The target is ribosomal-protein-alanine N-acetyltransferase from Klebsiella pneumoniae.

Target sequence: MLTIRQACPEDAPQLSAMGYASYHHHFAHLWRAADELALFLKQEYAEDALRRSLADATQHWLIAEAPSPVGFAKYSYQQRMADDGKIGTLLHKLYLMPGKTGHRYGEHIFSRRRDASKNGR

Starting minibinder sequence: MEEEFKVMVPPDDGPVEITVVRPEPGIVELYVGDNKIDEIDVSPNITPVELAIEVMRALIEIFVFN

Co-folded model of the target and the binder:
Amino acid sequence: MLTIRQACPEDAPQLSAMGYASYHHHFAHLWRAADELALFLKQEYAEDALRRSLADATQHWLIAEAPSPVGFAKYSYQQRMADDGKIGTLLHKLYLMPGKTGHRYGEHIFSRRRDASKNGR
Amino acid sequence: MEEEFKVMVPPDDGPVEITVVRPEPGIVELYVGDNKIDEIDVSPNITPVELAIEVMRALIEIFVFN
């Protein structure tokens, strides 16, 4: 059973472990400098950084469990987007735990290329 | 009024950018590029946190349990 809940400050240790593991698995290979990666991870996923983020009323984290953790997300409400003038809810990060990703989606989604003249939708 | 935002999901073959669109208060559409991949019925009065949860649920079901 998949459940999704809001994280609280007591979840900072778990969220830290999830963030380090997930980012290392999916993106660590893109970094050329190990010390820059370590600084980025500390700034984003160290326990104390997460406690501050979780205590911030404008930042929210979600944890997905089925029944063990399968992913996490961060969202915040923002008034301005990179495209100016838009106001909305922004889901900053949605990360899955290592080994949880399927890829049949990619094949299914890209099977319809015949509509080049209608790609404007 | 449409609401639009983007989510990056890291599947095995690289991150996939998801666009979330609300064409009506009770409907949420999920897109990859121009391709709609899901449509979700939601309460017209859904709160921002509830919306984020429902979007996350749909994406996990697509990317984890598909």

Every structure and outcome here comes from computational prediction, with nothing measured in an experiment.

## Step 1: I37E/F65Y

Q: What happens when the binder takes on I37E/F65Y?

A: Predicted affinity is about the same, so the starting design remains the parent sequence, the one each new swap is made on. Binder residue 37 trades packing against the target's Tyr105 and Ile109 for a salt bridge to its Arg104. Where Phe65 rested on target Leu2 and Ala66, tyrosine only grazes Ala66 and Val70. The binder also shifts, and the gains and losses may cancel.

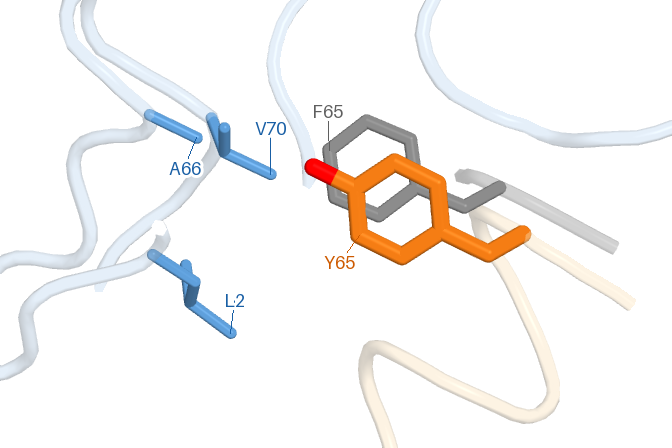
F65Y, with the old side chain in gray, the new one in orange, and target Leu2, Ala66 and Val70 in blue. Throughout, dashed lines are the polar contacts of just the one model drawn; the text goes by what most predictions agree on, which may be fewer bonds.

## Step 2: D12S/A52H

Q: How does the binder fare with D12S/A52H?

A: It is predicted to bind far worse, and both swaps are dropped. In the parent sequence, loop residue Asp12 touches target Thr101 and helix residue Ala52 sits against target Tyr75. The variant cannot be placed reliably on the target. Histidine may be too bulky for alanine's spot, but losing the aspartate could also matter.

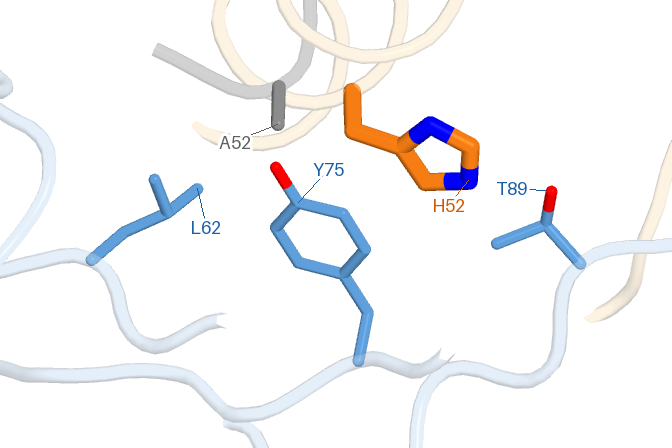
A52H beside target Leu62, Tyr75 and Thr89.

## Step 3: P11T/L51F

Q: What does P11T/L51F do?

A: Predicted affinity is higher, and this becomes the parent sequence. Binder Pro11 only brushed target Thr101, whereas threonine packs against Thr101 and Tyr105 and hydrogen-bonds to the latter. On the binder's helix, Leu51 had no lasting contact, while the larger phenylalanine reaches target Thr89. Either swap, or both, could be responsible.

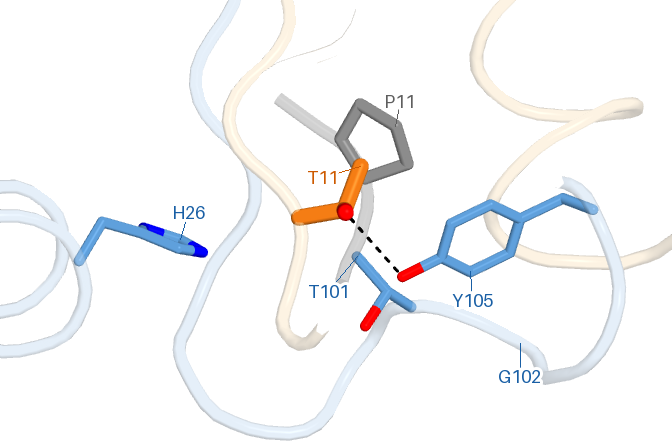
P11T among target His26, Thr101, Gly102 and Tyr105.

## Step 4: F51K

Q: What if F51K puts a lysine on the helix?

A: The design is predicted to bind more weakly, so Phe51 stays. Lysine loses the contact with target Thr89, although binder Ile60 picks up target Val70. A broad ring probably covers this spot better than a flexible, charged chain.

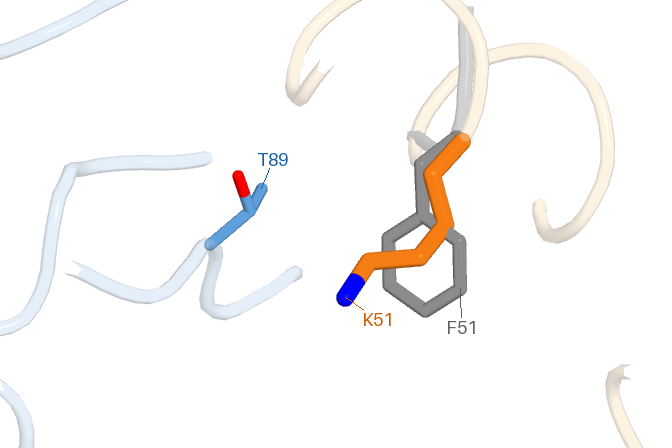
F51K next to target Thr89.

## Step 5: E39H/L59F

Q: How does E39H/L59F compare with the parent sequence?

A: Its predicted affinity is lower, and it is set aside. Binder Glu39 made a salt bridge to target Arg113 and a backbone hydrogen bond to Arg114, and histidine keeps neither. On the helix, Phe59 retains leucine's contact with target Leu94 and adds Leu91. Extra contact need not mean a better fit, as the ring may crowd these leucines.

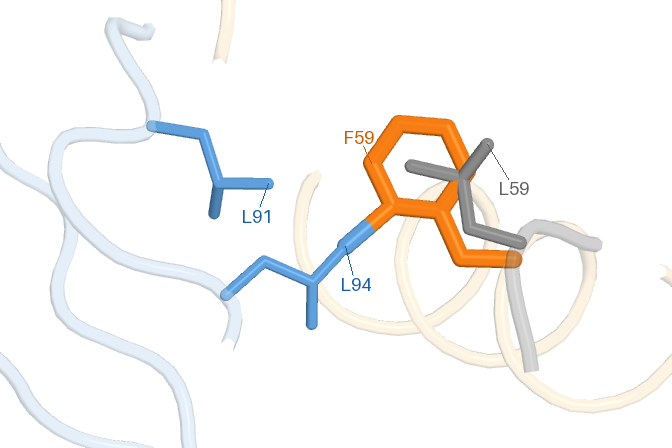
L59F with target Leu91 and Leu94.

## Step 6: S43T

Q: Does the loop swap S43T make a difference?

A: Predicted binding is essentially unchanged, and the parent sequence stands. Binder Ser43 had no stable partner, and threonine only skims target Ser117, probably too lightly for an extra methyl group to count.

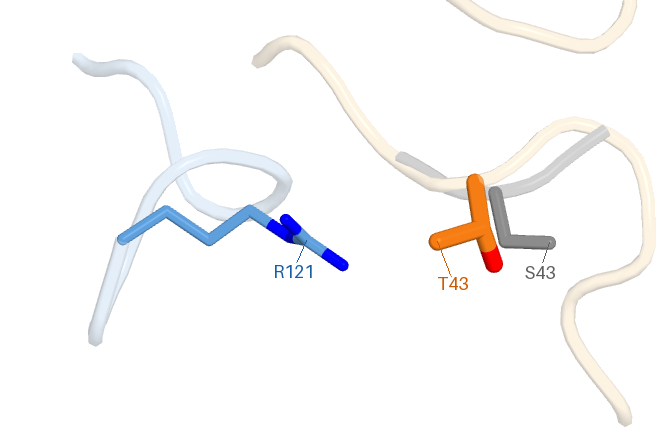
S43T shown with target Arg121.

## Step 7: D41K

Q: What comes of reversing a charge with D41K?

A: Predicted affinity holds level, so the swap is not kept. Both versions of this binder strand residue lie against target Asp115 and hydrogen-bond to Ala116 through the backbone, and lysine adds a backbone bond to Arg114. Such bonds need no particular side chain, which may explain the tolerance.

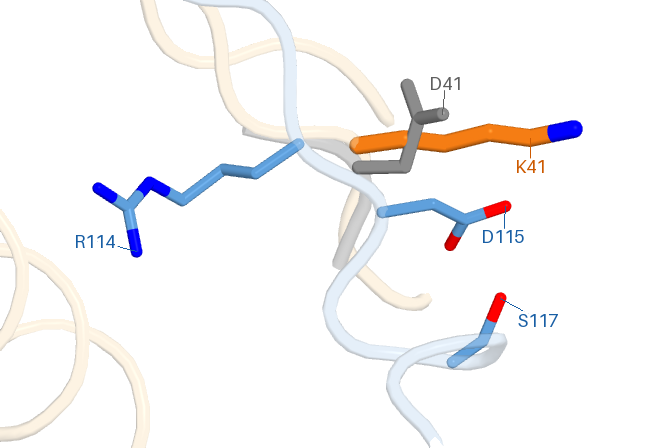
D41K alongside target Arg114, Asp115 and Ser117.

## Step 8: E61Q/F63T

Q: What is the effect of E61Q/F63T in the helix?

A: The variant is predicted to bind worse and is discarded. Neutral glutamine gives up binder Glu61's salt bridges to target Arg112 and Arg114. Thr63 still meets target Tyr105 but lacks Phe63's backbone hydrogen bond to Gly102. Binder Thr11, Asp12 and Phe65 lose contacts too, so the cost could have several sources.

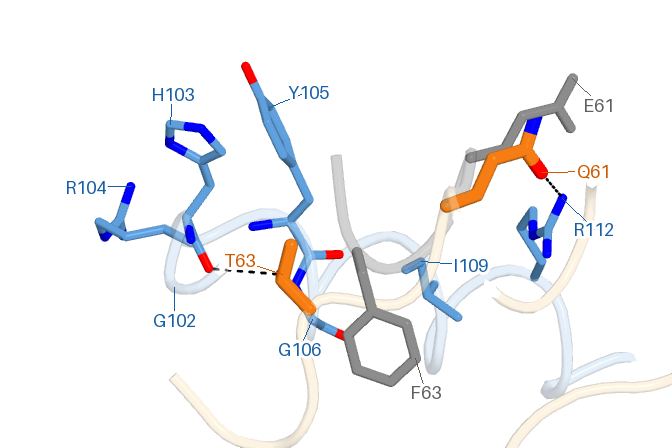
E61Q/F63T near target Gly102, Tyr105, Ile109 and Arg112.

## Step 9: M56I/R57Y

Q: And the neighbouring helix swaps M56I/R57Y?

A: Predicted affinity is far lower, and the parent sequence stays. Binder Met56 reached into a hydrophobic patch formed by target Ile4, Leu62, Phe72, Ala73 and Leu94. The shorter, branched isoleucine misses Phe72 and Leu94, and binder Ile53 also slips off Leu62. Tyr57 keeps arginine's contact with target Ile4 and adds Leu2. Losing methionine's reach is a plausible cause, though it is not tested alone.

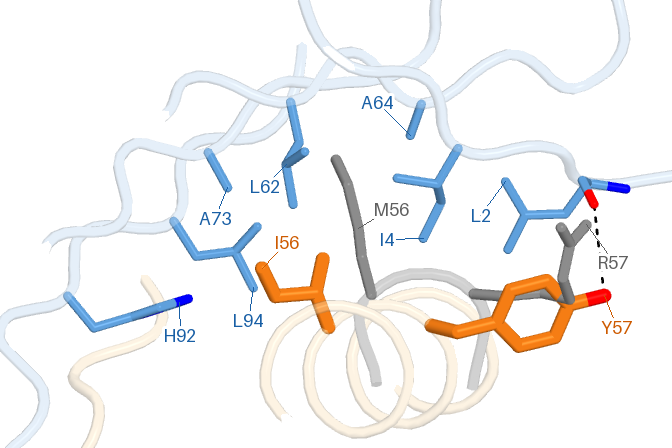
M56I/R57Y facing target Leu2, Ile4, Leu62, Ala73 and Leu94.

## Step 10: K36Q/D41E

Q: Where does K36Q/D41E leave the binder?

A: It is predicted to bind about as well, and neither swap is adopted. Binder residue 36 grazes target Phe110 either way. Glu41 loses aspartate's packing and backbone bond and puts its negative charge near target Asp115. That looks unfavorable, so the contacts do not explain the level result.

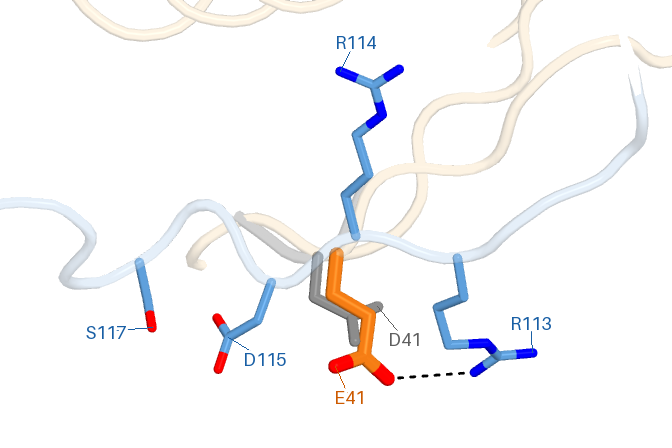
D41E near target Arg113, Arg114, Asp115 and Ser117.

## Step 11: R57F/E61A

Q: What follows when R57F/E61A removes two charges from the helix?

A: The design is predicted to bind more weakly and is dropped. Binder Phe57 touches target Leu2 as well as Ile4, while Ala61 cannot form salt bridges to target Arg112 and Arg114. Together with step 8, this suggests that Glu61's charge is useful, although both steps carry a second swap.

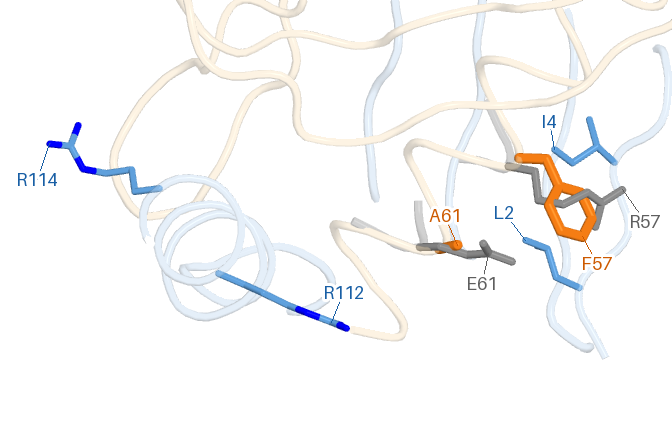
R57F/E61A with target Leu2, Ile4, Arg112 and Arg114.

## Step 12: I60V

Q: Does shortening a helix side chain with I60V matter?

A: There is little change in predicted affinity, and Ile60 stays. Valine still reaches target Leu2, so the smaller hydrophobic group seems sufficient. Elsewhere, binder Thr11 loses its packing against target Thr101 at no evident cost.

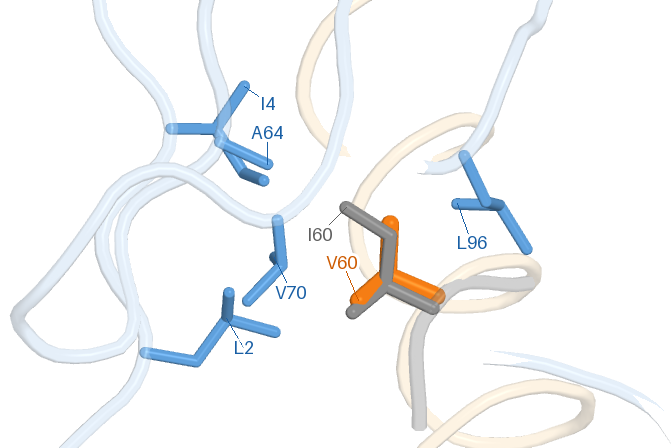
I60V among target Leu2, Ile4, Ala64, Val70 and Leu96.

## Step 13: E39G/P44N

Q: How does E39G/P44N turn out?

A: Predicted binding is comparable, leaving the parent sequence in place. The binder shifts, and its residue 44 remains without a steady partner. Gly39 loses the links to target Arg113 and Arg114, just as histidine did. Glu39 therefore looks dispensable, which hints that L59F caused the drop in step 5.

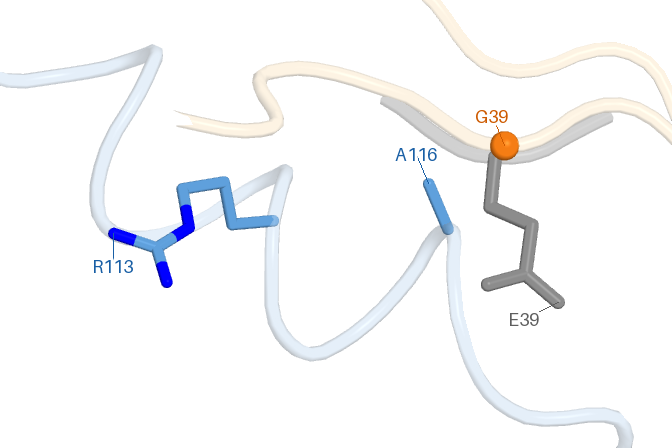
E39G beside target Arg113 and Ala116.

## Step 14: D13E/K36Q

Q: What about the pair D13E/K36Q?

A: Predicted affinity is again similar, and the pair is not kept. Binder residue 13 exchanges a faint touch on target Tyr105 for one on Glu107, while residue 36 drifts off target Phe110. Contacts this marginal probably contribute little.

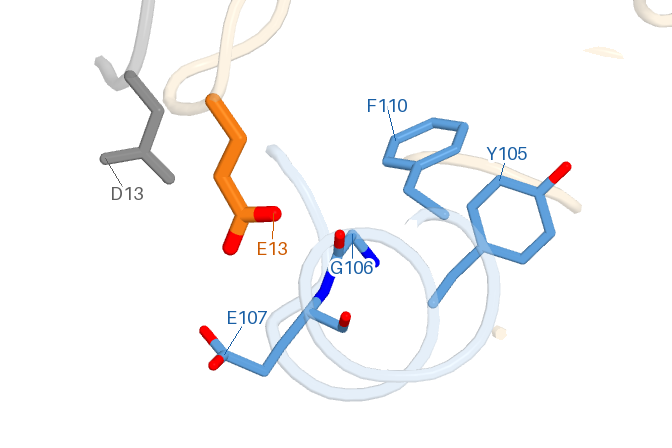
D13E near target Tyr105, Gly106, Glu107 and Phe110.

## Step 15: E2L/V49T

Q: What changes with E2L/V49T?

A: The binder is predicted to bind more tightly, making this the new parent sequence. Its Leu2 forms a backbone hydrogen bond with target Met81, where Glu2 had no stable contact. Thr49 is close to valine in shape but carries a hydroxyl, and it keeps the packing against target Tyr75, hydrogen-bonds to it and touches Gln6. Binder Glu3 also gains a hydrogen bond to the backbone of target Thr89. The credit cannot be divided between the swaps.

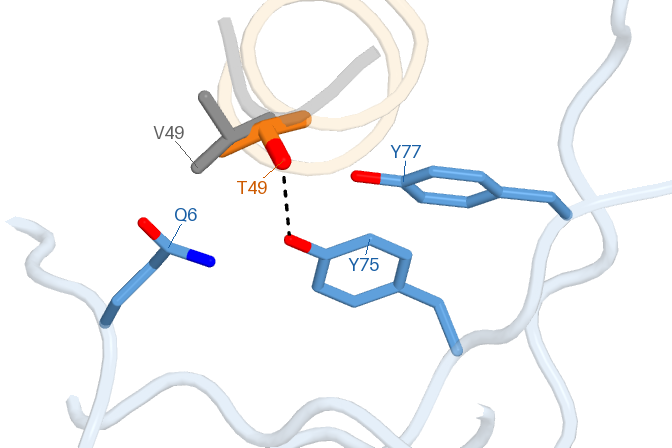
V49T with target Gln6, Tyr75 and Tyr77.

## Step 16: L2R/T11H

Q: How does the design respond to L2R/T11H?

A: Predicted affinity is lower, so the binder keeps Leu2 and Thr11. Arg2 loses the backbone bond to target Met81, and its neighbour Glu3 lets go of target Gly88 and Thr89. His11 leans on target Tyr105 instead of Thr101. The start of the binder's first strand may be loosening, but the rearranged loop could contribute too.

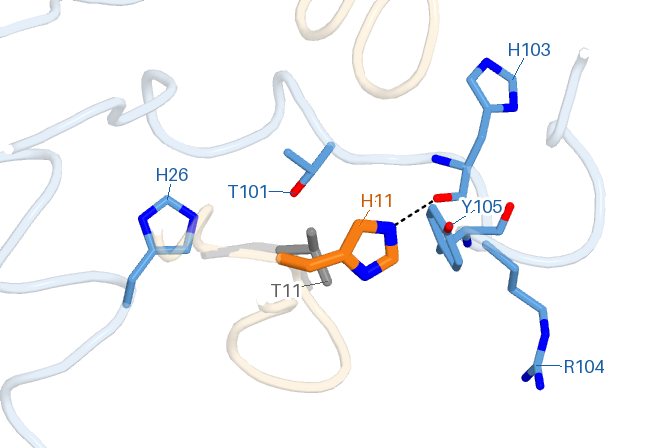
T11H among target His26, Thr101, His103, Arg104 and Tyr105.

## Step 17: F63W

Q: What does a larger ring do in F63W?

A: It is predicted to bind worse, and Phe63 remains. Tryptophan still contacts target Tyr105, but the backbone hydrogen bond to target Gly102 disappears, as it did with threonine. New contacts elsewhere do not compensate. Phenylalanine may be the size that lets this end of the helix sit close to the target's loop.

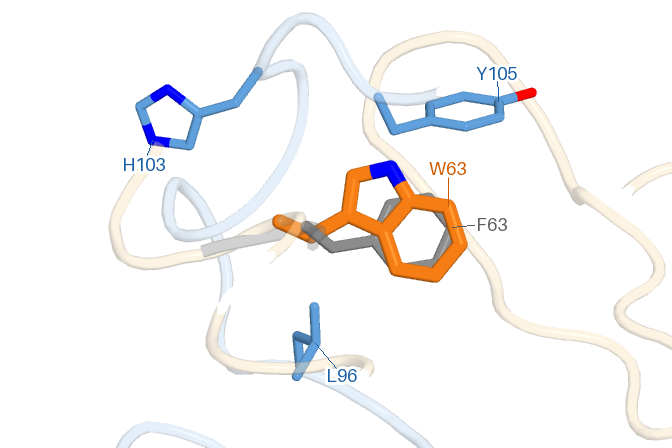
F63W beside target Leu96, His103 and Tyr105.

## Step 18: P48L/F51L

Q: What if P48L/F51L places two leucines early in the helix?

A: The result is predicted to bind more weakly and is not carried forward. Binder Pro48 met target Tyr77 and Ile87 and made a backbone hydrogen bond to Thr89, against which Phe51 also rested. Leu48 keeps Tyr77, but both leucines now touch target Leu90 instead of Thr89. The binder shifts and its Glu3 also leaves Thr89, so a disturbed fit around that residue is a plausible cause.

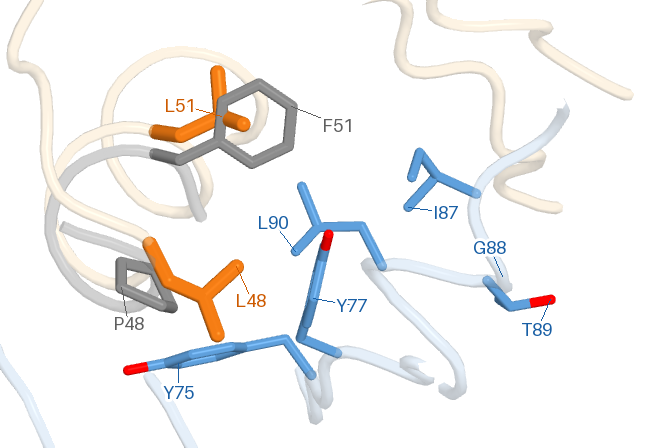
P48L/F51L facing target Tyr77, Ile87, Thr89 and Leu90.

## Step 19: P10I

Q: What does P10I do in the binder's first strand?

A: Predicted affinity is higher, and the swap is kept. Isoleucine preserves proline's packing against target His26, Phe27 and Tyr95 and adds backbone hydrogen bonds to Leu94 and Leu96. The binder shifts, and its Met8 pairs with the backbone of target His92 and Leu94, while its Glu3 and Asp38 lose contacts. Proline has no backbone NH to donate, so replacing it probably lets the two strands pair more fully.

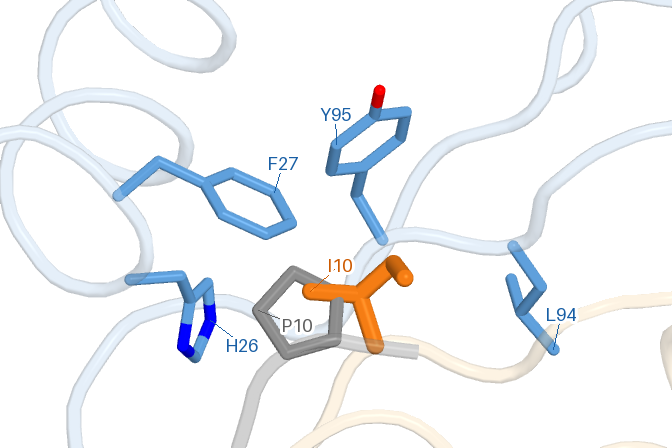
P10I with target His26, Phe27, Leu94 and Tyr95.

## What this target wants

The best design carries E2L/P10I/P11T/V49T/L51F. It has a confidently modelled interface and is predicted to bind far better than the start.

Final sequence: MLEEFKVMVITDDGPVEITVVRPEPGIVELYVGDNKIDEIDVSPNITPTEFAIEVMRALIEIFVFN

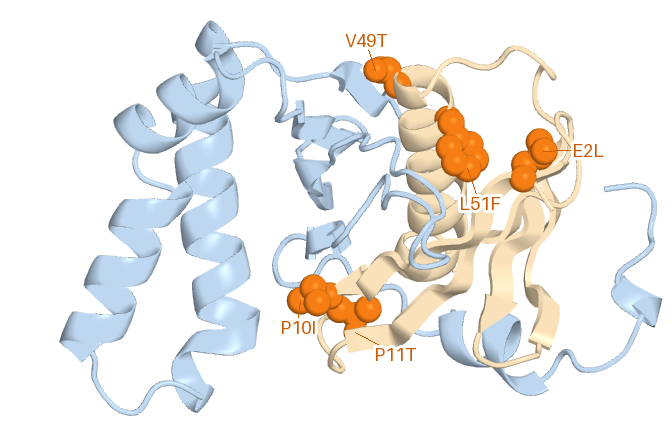
The final complex, with the target in pale blue, the binder in pale orange and side chains that differ from the start as orange spheres.

The predictions favor a binder strand whose backbone, at positions 8 and 10, pairs with target His92, Leu94 and Leu96. Position 10 does best with a hydrophobic residue that has a free backbone NH. In the following loop, polar Thr11, Asp12 and Asp13 supply hydrogen bonds around target His25, His26, Thr101 and Tyr105.

They also favor a hydrophobic helix face. The binder's long, flexible Met56 sits at its centre, and together with Ile53, Leu59 and Ile60 it covers target Leu2, Ile4, Leu62 and Leu94. At one end, binder Pro48, hydroxyl-bearing Thr49 and small Ala52 fit target Tyr77 and Tyr75, and phenylalanine is preferred to lysine at 51, though it makes no steady contact in the final model. At the other, binder Phe63 meets target Gly102 and Tyr105.

The clearest things to avoid, by these predictions, are proline at binder position 10, lysine at 51 and tryptophan at 63. Paired swaps also caution against bulk at 52 or 59, branching at 56 and removing the negative charge at 61. Binder positions 36, 41, 43 and 44 appear tolerant of change.